Client: The target is a DUF4280 domain-containing protein from Clostridium.

Target sequence: MAMTYVVDGAKIKCSKAIGESTLKKSDEWNLELHDKKMLTVADNKPDENVVPFKMCTSSKNPKVKESGNNQAPCKPVILKKWAKGKTDVYLKGELALNSECILSCMYGGIIKIIDDGQSE

Starting minibinder: ERPVTLYLEDVATGQLYEFRFDGGSDTGRLDPPRLEVGTRFRVRSDNLDSRARRFFEKNNILFAIID

Predicted starting complex, target first:
Amino acid sequence: MAMTYVVDGAKIKCSKAIGESTLKKSDEWNLELHDKKMLTVADNKPDENVVPFKMCTSSKNPKVKESGNNQAPCKPVILKKWAKGKTDVYLKGELALNSECILSCMYGGIIKIIDDGQSE
Amino acid sequence: ERPVTLYLEDVATGQLYEFRFDGGSDTGRLDPPRLEVGTRFRVRSDNLDSRARRFFEKNNILFAIID
Repeated sequence: MAMTYVVDGAKIKCSKAIGESTLKKSDEWNLELHDKKMLTVADNKPDENVVPFKMCTSSKNPKVKESGNNQAPCKPVILKKWAKGKTDVYLKGELALNSECILSCMYGGIIKIIDDGQSE
Repeated sequence: ERPVTLYLEDVATGQLYEFRFDGGSDTGRLDPPRLEVGTRFRVRSDNLDSRARRFFEKNNILFAIID
């Protein structure tokens, strides 16, 4: 399968979450595909770029342990940029985000891109 | 402040795509089919508008070849 660039509105899934979520980019940006901002590996900020999933089920999340039903609202803890940026295209010095990139949450969730957002 | 239109040629296929630069928002827009990693463009302009050139240089956009 061809690797594609990822834009605002991309769909994501987390290995420790219920449901799908999205990526977003609302700050000023300088390159758009189909009127959607292109993302980079630095676009890893909870709420700002990574819309929280509905519920986290990770046992490493203390709120999940406290819940009594093994789930809690997703509040991602992300400390590293997206990995597997295998492109040589840079946007403002950051590697462009591609559809094979993965993002790690400190609660053990692996976030993957399931739709690059370009089809809209 | 006026939008600038130029064409990007896909180096591998020869297909032309319209690139629109809006100097007011400092934003470039391209509307290809789903853009795949590895795609490269050549800027097709005899006289590249200086605002568009500055846009490419300022933002370090590396997938476009400027002659």

All structures and binding effects discussed here are inferred by computation, not measured.

What does lysine in place of the binder's Leu30 do?

Consultant: It brings a large predicted loss. Leu30, on the binder's third strand, pairs its backbone with target Glu32 and His34 and rests against target Leu33. With lysine, no reliable complex emerges, perhaps because a charge suits that hydrophobic neighbour poorly.

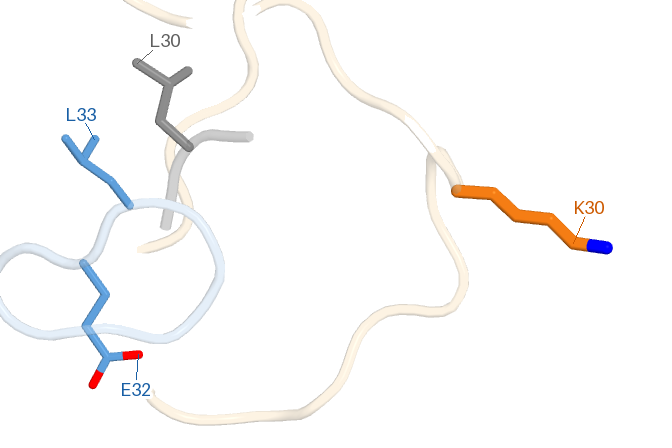
Lysine (orange) in place of Leu30 (gray), overlaid on the earlier pose, with target Glu32 and Leu33 in blue. Here and below, any dashes link polar atoms that lie close in one sampled model; a bond that most other predictions lack is treated as absent in the text.

Client: What about glycine in place of Asp31, lysine in place of Gly38 and glutamine in place of Phe63?

Consultant: This design comes out far behind the template, meaning the best design so far, and its placement is uncertain. Among these loop residues, Asp31 hydrogen-bonds to target His34, Gly38 grazes target Tyr5, and Phe63 lies against target Leu31 and Val89. No single swap can be blamed.

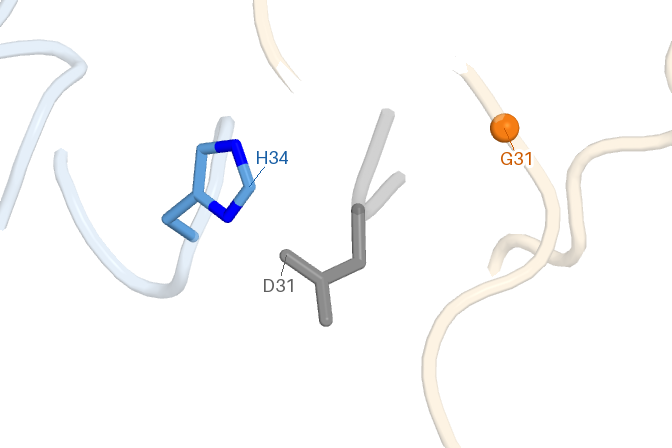
Glycine in place of Asp31, overlaid on the earlier pose, with target His34.

Client: And methionine in place of Asp26, with lysine in place of both Asp31 and Arg40?

Consultant: The modelled interaction gets much weaker, with no dependable pose. Asp26 only skims the target, so losing Asp31's bond to target His34 or disturbing Arg40's salt bridge with target Asp88 may matter more.

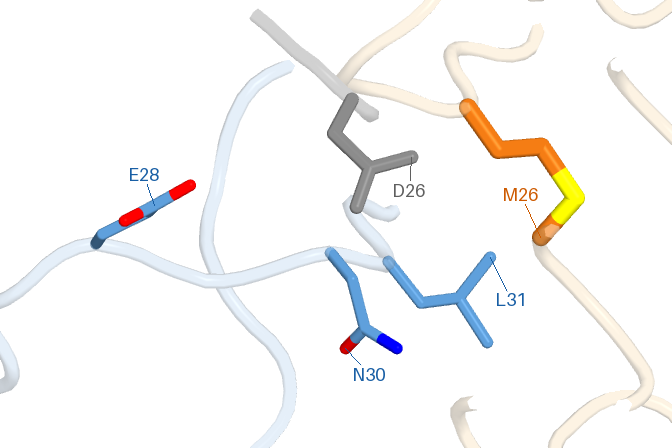
Methionine in place of Asp26, overlaid on the earlier pose, with target Glu28, Asn30 and Leu31.

Client: Asparagine in place of Asp26, alanine in place of Gly28 and isoleucine in place of Pro32?

Consultant: That is a predicted gain, and becomes the template. Asn26 stays peripheral, Ala28 keeps the backbone bonds to target Asn30 and Glu32, and Ile32 gives up proline's backbone bond to target His34, which binder Arg29 now engages. Alanine may steady the strand better than flexible glycine, but its contribution isn't isolated.

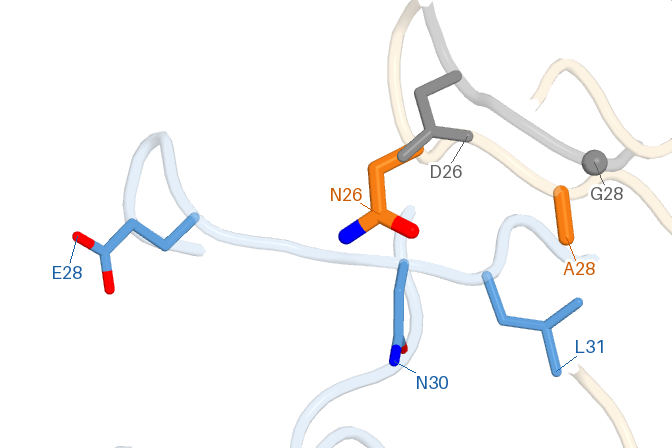
Alanine in place of Gly28 and asparagine in place of Asp26, with target Glu28, Asn30 and Leu31.

Client: Histidine in place of Asn26, tyrosine in place of Arg29 and alanine in place of Asn60?

Consultant: The design is predicted to bind more weakly. His26 gains contact with target Trp29, and Ala60 a backbone bond with target Tyr90. Tyr29 still touches target Glu32, but lacks arginine's salt bridge there and its contacts with target His34. Which swap costs most is unclear.

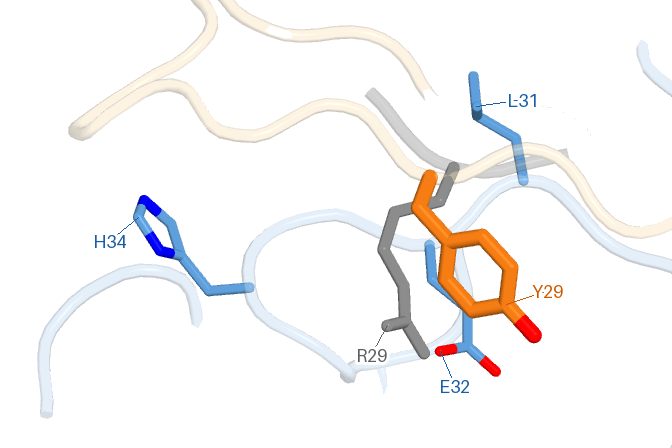
Tyrosine in place of Arg29, with target Leu31, Glu32 and His34.

Client: How about tryptophan in place of Leu30, threonine in place of Pro33 and glutamine in place of Phe55?

Consultant: Together they are predicted to be very harmful, leaving no convincing pose. Pro33 and Phe55 have little target contact in the template, though they could support the fold. Given the earlier lysine, position 30 may need a moderately sized hydrophobic side chain.

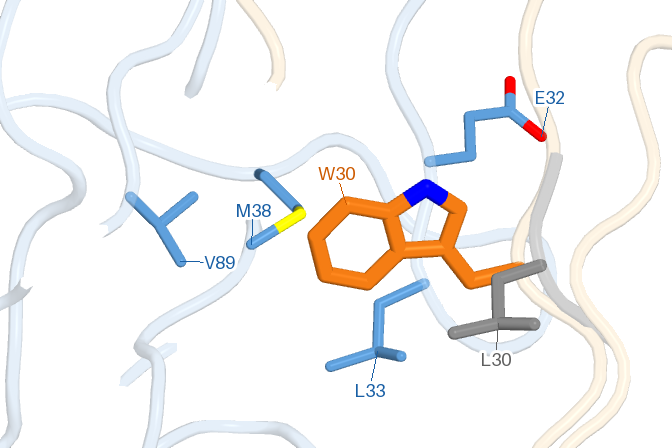
Tryptophan in place of Leu30, with target Glu32, Leu33, Met38 and Val89.

Client: Methionine in place of Ala28?

Consultant: A large predicted loss follows, and the binder cannot be placed reliably. Ala28 bonds to target Asn30 and Glu32 through its backbone, and a long side chain probably crowds that pairing where glycine and alanine fit.

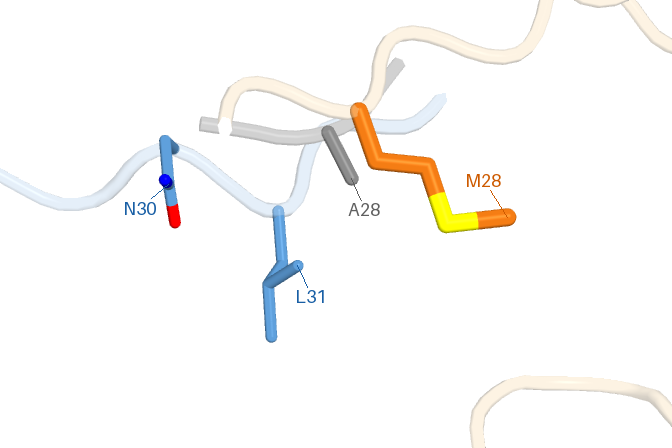
Methionine in place of Ala28, with target Asn30 and Leu31.

Client: Glutamate in place of Gln15, proline in place of Gly23 and alanine in place of Asp49?

Consultant: This design comes out ahead in the prediction, and all three swaps carry forward. They sit in the second strand, a loop and the helix, respectively, without steady target contact before or after. The contacts don't explain the gain.

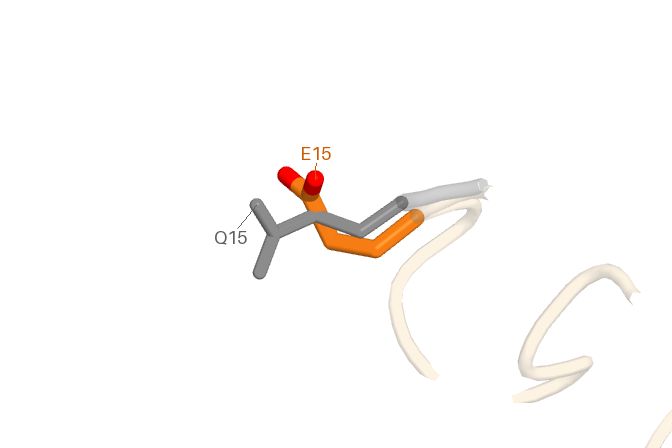
Glutamate in place of Gln15, with no target residue near enough to draw.

Client: Lysine in place of Leu62?

Consultant: It is predicted to be harmless, but no better, so the template stays. Lysine keeps this loop position's backbone bond and packing with target Tyr90, and adds a hydrogen bond to the backbone of target Thr87, without evident benefit.

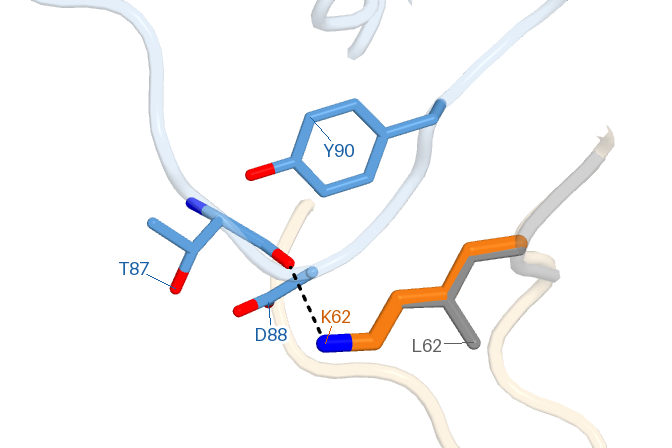
Lysine in place of Leu62, with target Thr87, Asp88 and Tyr90.

Client: What of lysine in place of Leu35, phenylalanine in place of Arg40 and alanine in place of Ile61?

Consultant: Predicted binding is far weaker, with no trustworthy pose. In the template, Leu35 nestles against target Tyr5 and Leu33, Ile61 meets target Leu91, and Arg40 has no steady partner. Lost hydrophobic packing is a plausible cause.

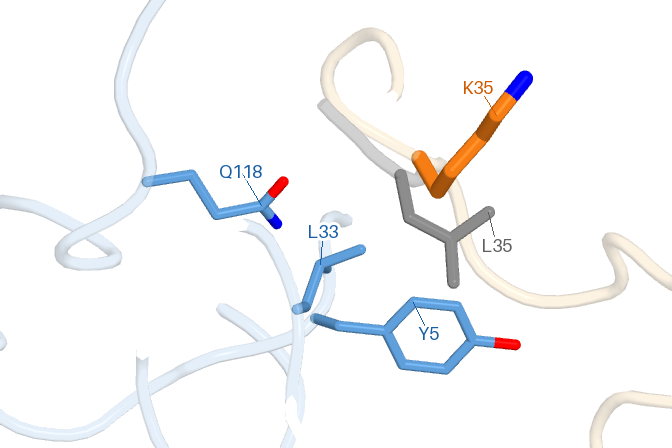
Lysine in place of Leu35, with target Tyr5, Leu33 and Gln118.

Client: Proline in place of Ala64?

Consultant: The modelled interaction gets stronger, and this becomes the template. Alanine hardly reaches target Asp88, whereas proline sits against both it and target Val89. Binder Arg40 regains its salt bridge to Asp88, and binder Val37 its contact with target Thr87. Proline's ring may hold the loop in a suitable shape.

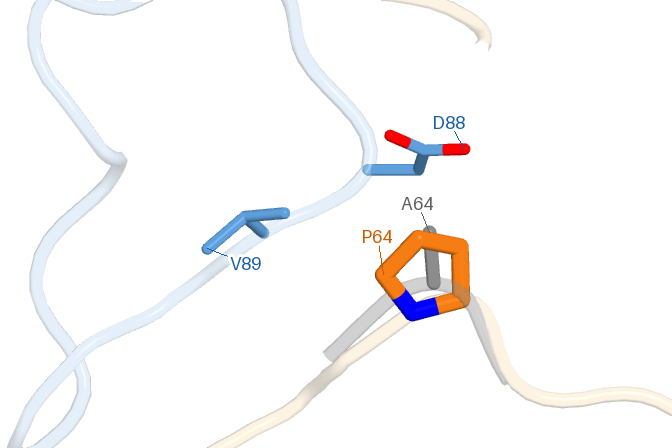
Proline in place of Ala64, with target Asp88 and Val89.

Client: Tyrosine in place of Ile32?

Consultant: That comes out behind in the prediction. In this template Ile32 leans on target Leu33, while tyrosine loses that contact and only brushes target His34. Its ring may be too bulky to settle there.

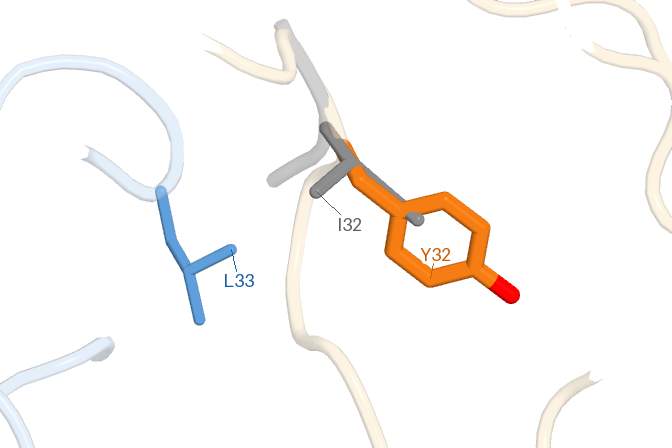
Tyrosine in place of Ile32, with target Leu33.

Client: Leucine in place of Phe63?

Consultant: Predicted binding is about the same, and Phe63 stays. Leucine keeps contact with target Val89 but not target Leu31, suggesting that a smaller hydrophobic side chain suffices.

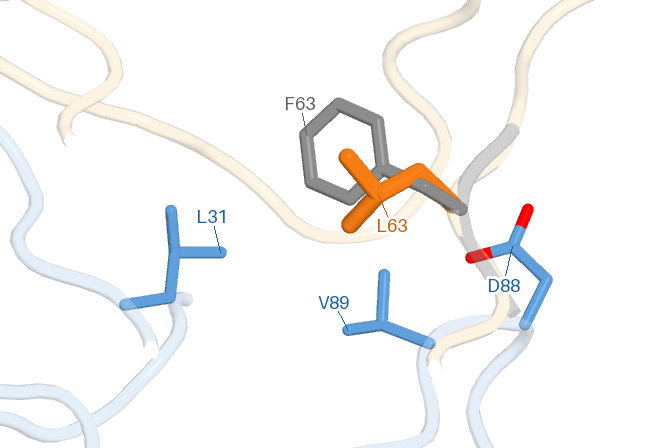
Leucine in place of Phe63, with target Leu31, Asp88 and Val89.

Client: Threonine in place of Arg29?

Consultant: The design comes out level in the prediction, so arginine remains. Threonine trades the salt bridge with target Glu32 for a hydrogen bond and loses the contacts with target His34. Its preference for strands may compensate.

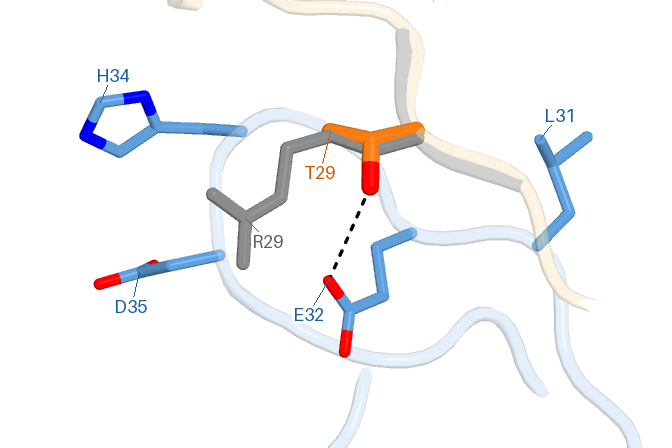
Threonine in place of Arg29, with target Leu31, Glu32, His34 and Asp35.

Client: Lysine in place of Arg34, methionine in place of Glu36 and aspartate in place of Asn59?

Consultant: They produce a large predicted loss. Lys34 keeps the salt bridge to target Asp116 and adds one to target Glu120, Met36 touches target Thr4 as well as Ala2, and Asp59 retains the backbone bond with target Lys92. Binder Asn26 and Thr27 lose contacts with target Asn30 and Trp29, but that hardly explains so large a drop.

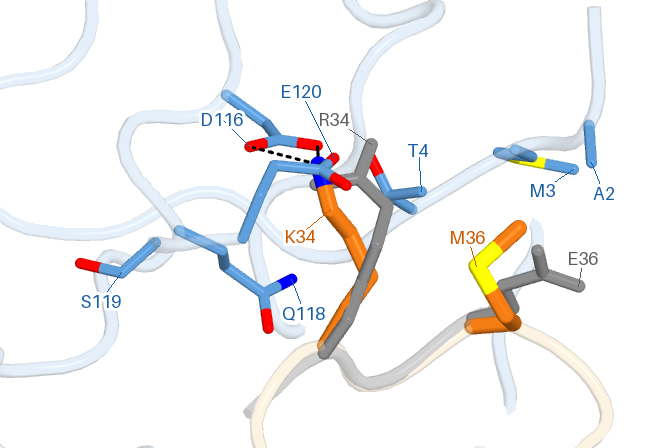
Lysine in place of Arg34 and methionine in place of Glu36, with target residues including Ala2, Thr4, Asp116 and Glu120.

Client: Threonine in place of Asn60?

Consultant: The swap is predicted to be harmful. Asn60 packs and makes backbone bonds with target Lys92 and Gly93, while threonine holds only Lys92. Binder Ile61 also leaves target Leu91, and binder Leu62 loses its backbone bond to target Tyr90. Threonine's branching near the backbone may distort this loop.

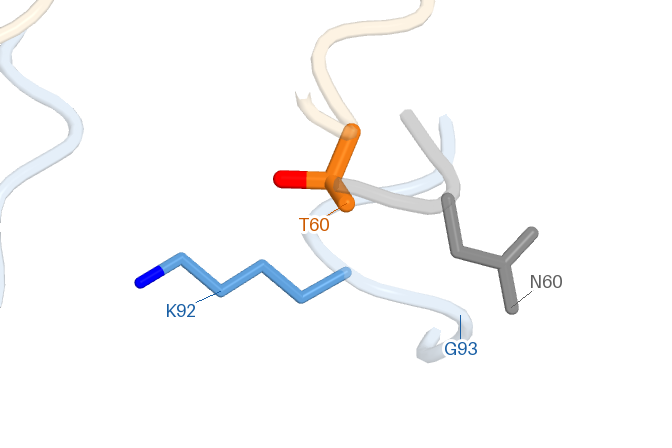
Threonine in place of Asn60, with target Lys92 and Gly93.

Client: Tyrosine in place of Val37?

Consultant: The modelled interaction is essentially unchanged, and valine stays. Tyrosine keeps this loop's contacts with target Met3 and Tyr5 and hydrogen-bonds to target Asp88. Binder Arg40 loses its salt bridge to that aspartate, so the changes may cancel.

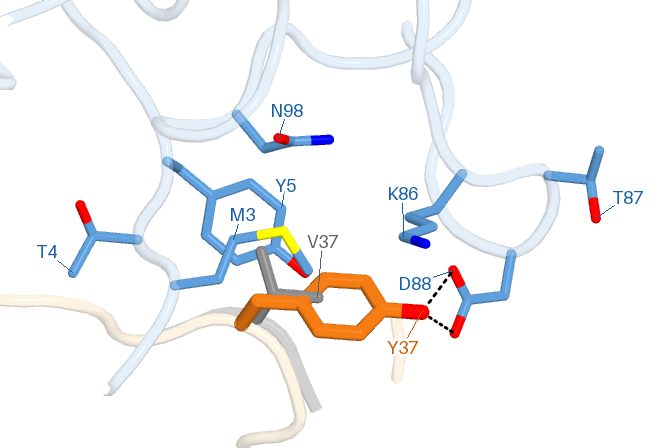
Tyrosine in place of Val37, with target residues including Met3, Tyr5, Lys86 and Asp88.

Client: And lysine in place of Leu62 on the present template?

Consultant: Here it is predicted to be helpful, and is kept. Lysine again preserves the contacts with target Tyr90 and bonds to target Thr87, but now also lies against target Thr87 and Asp88, while binder Arg40 loses its salt bridge. The only sequence difference from the earlier Lys62 design is Pro64, which may position the loop to let lysine contribute.

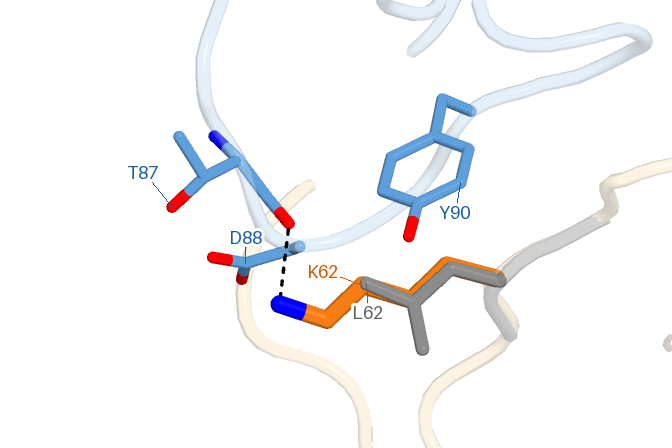
Lysine in place of Leu62, beside target Thr87, Asp88 and Tyr90.

Client: Which design is best overall?

Consultant: That latest one, which is predicted to bind far more tightly than the start, with a confidently modelled interface. It carries Glu15, Pro23, Asn26, Ala28, Ile32, Ala49, Lys62 and Pro64.

Final sequence: ERPVTLYLEDVATGELYEFRFDPGSNTARLDIPRLEVGTRFRVRSDNLASRARRFFEKNNIKFPIID

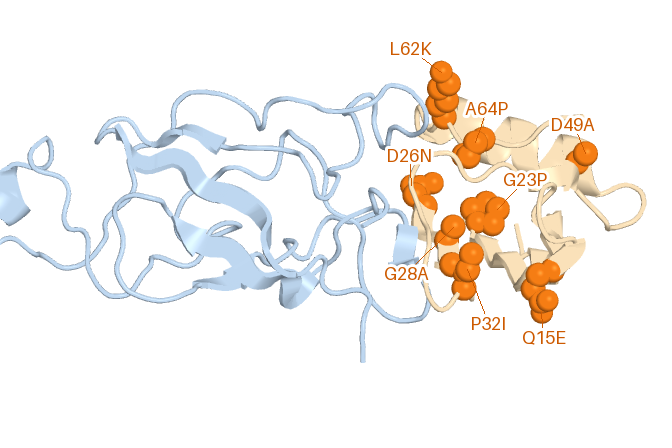
The final complex, with the target pale blue, the binder pale orange and side chains that differ from the start as orange spheres.

Client: So what does this target want from a binder?

Consultant: The predictions favor backbone pairing along three stretches, backed by hydrophobic packing. Binder positions 28 to 30 pair with target Asn30, Glu32 and His34, preferring a small residue at 28, arginine or threonine at 29 and leucine at 30, followed by Asp31 and Ile32. Binder Leu35 and Val37 hold target Tyr5 and Met3, with tyrosine tolerated at 37. Binder positions 59 to 64 follow target Thr87 to Gly93, favoring asparagine at 60, hydrophobic residues at 61 and 63, and lysine at 62 alongside proline at 64.

Single swaps argue against methionine at 28, lysine at 30, tyrosine at 32 and threonine at 60. Replacing binder Asp31 or Leu35, or changing 34, 36 and 59 together, also looks risky, though that evidence comes only from combined swaps.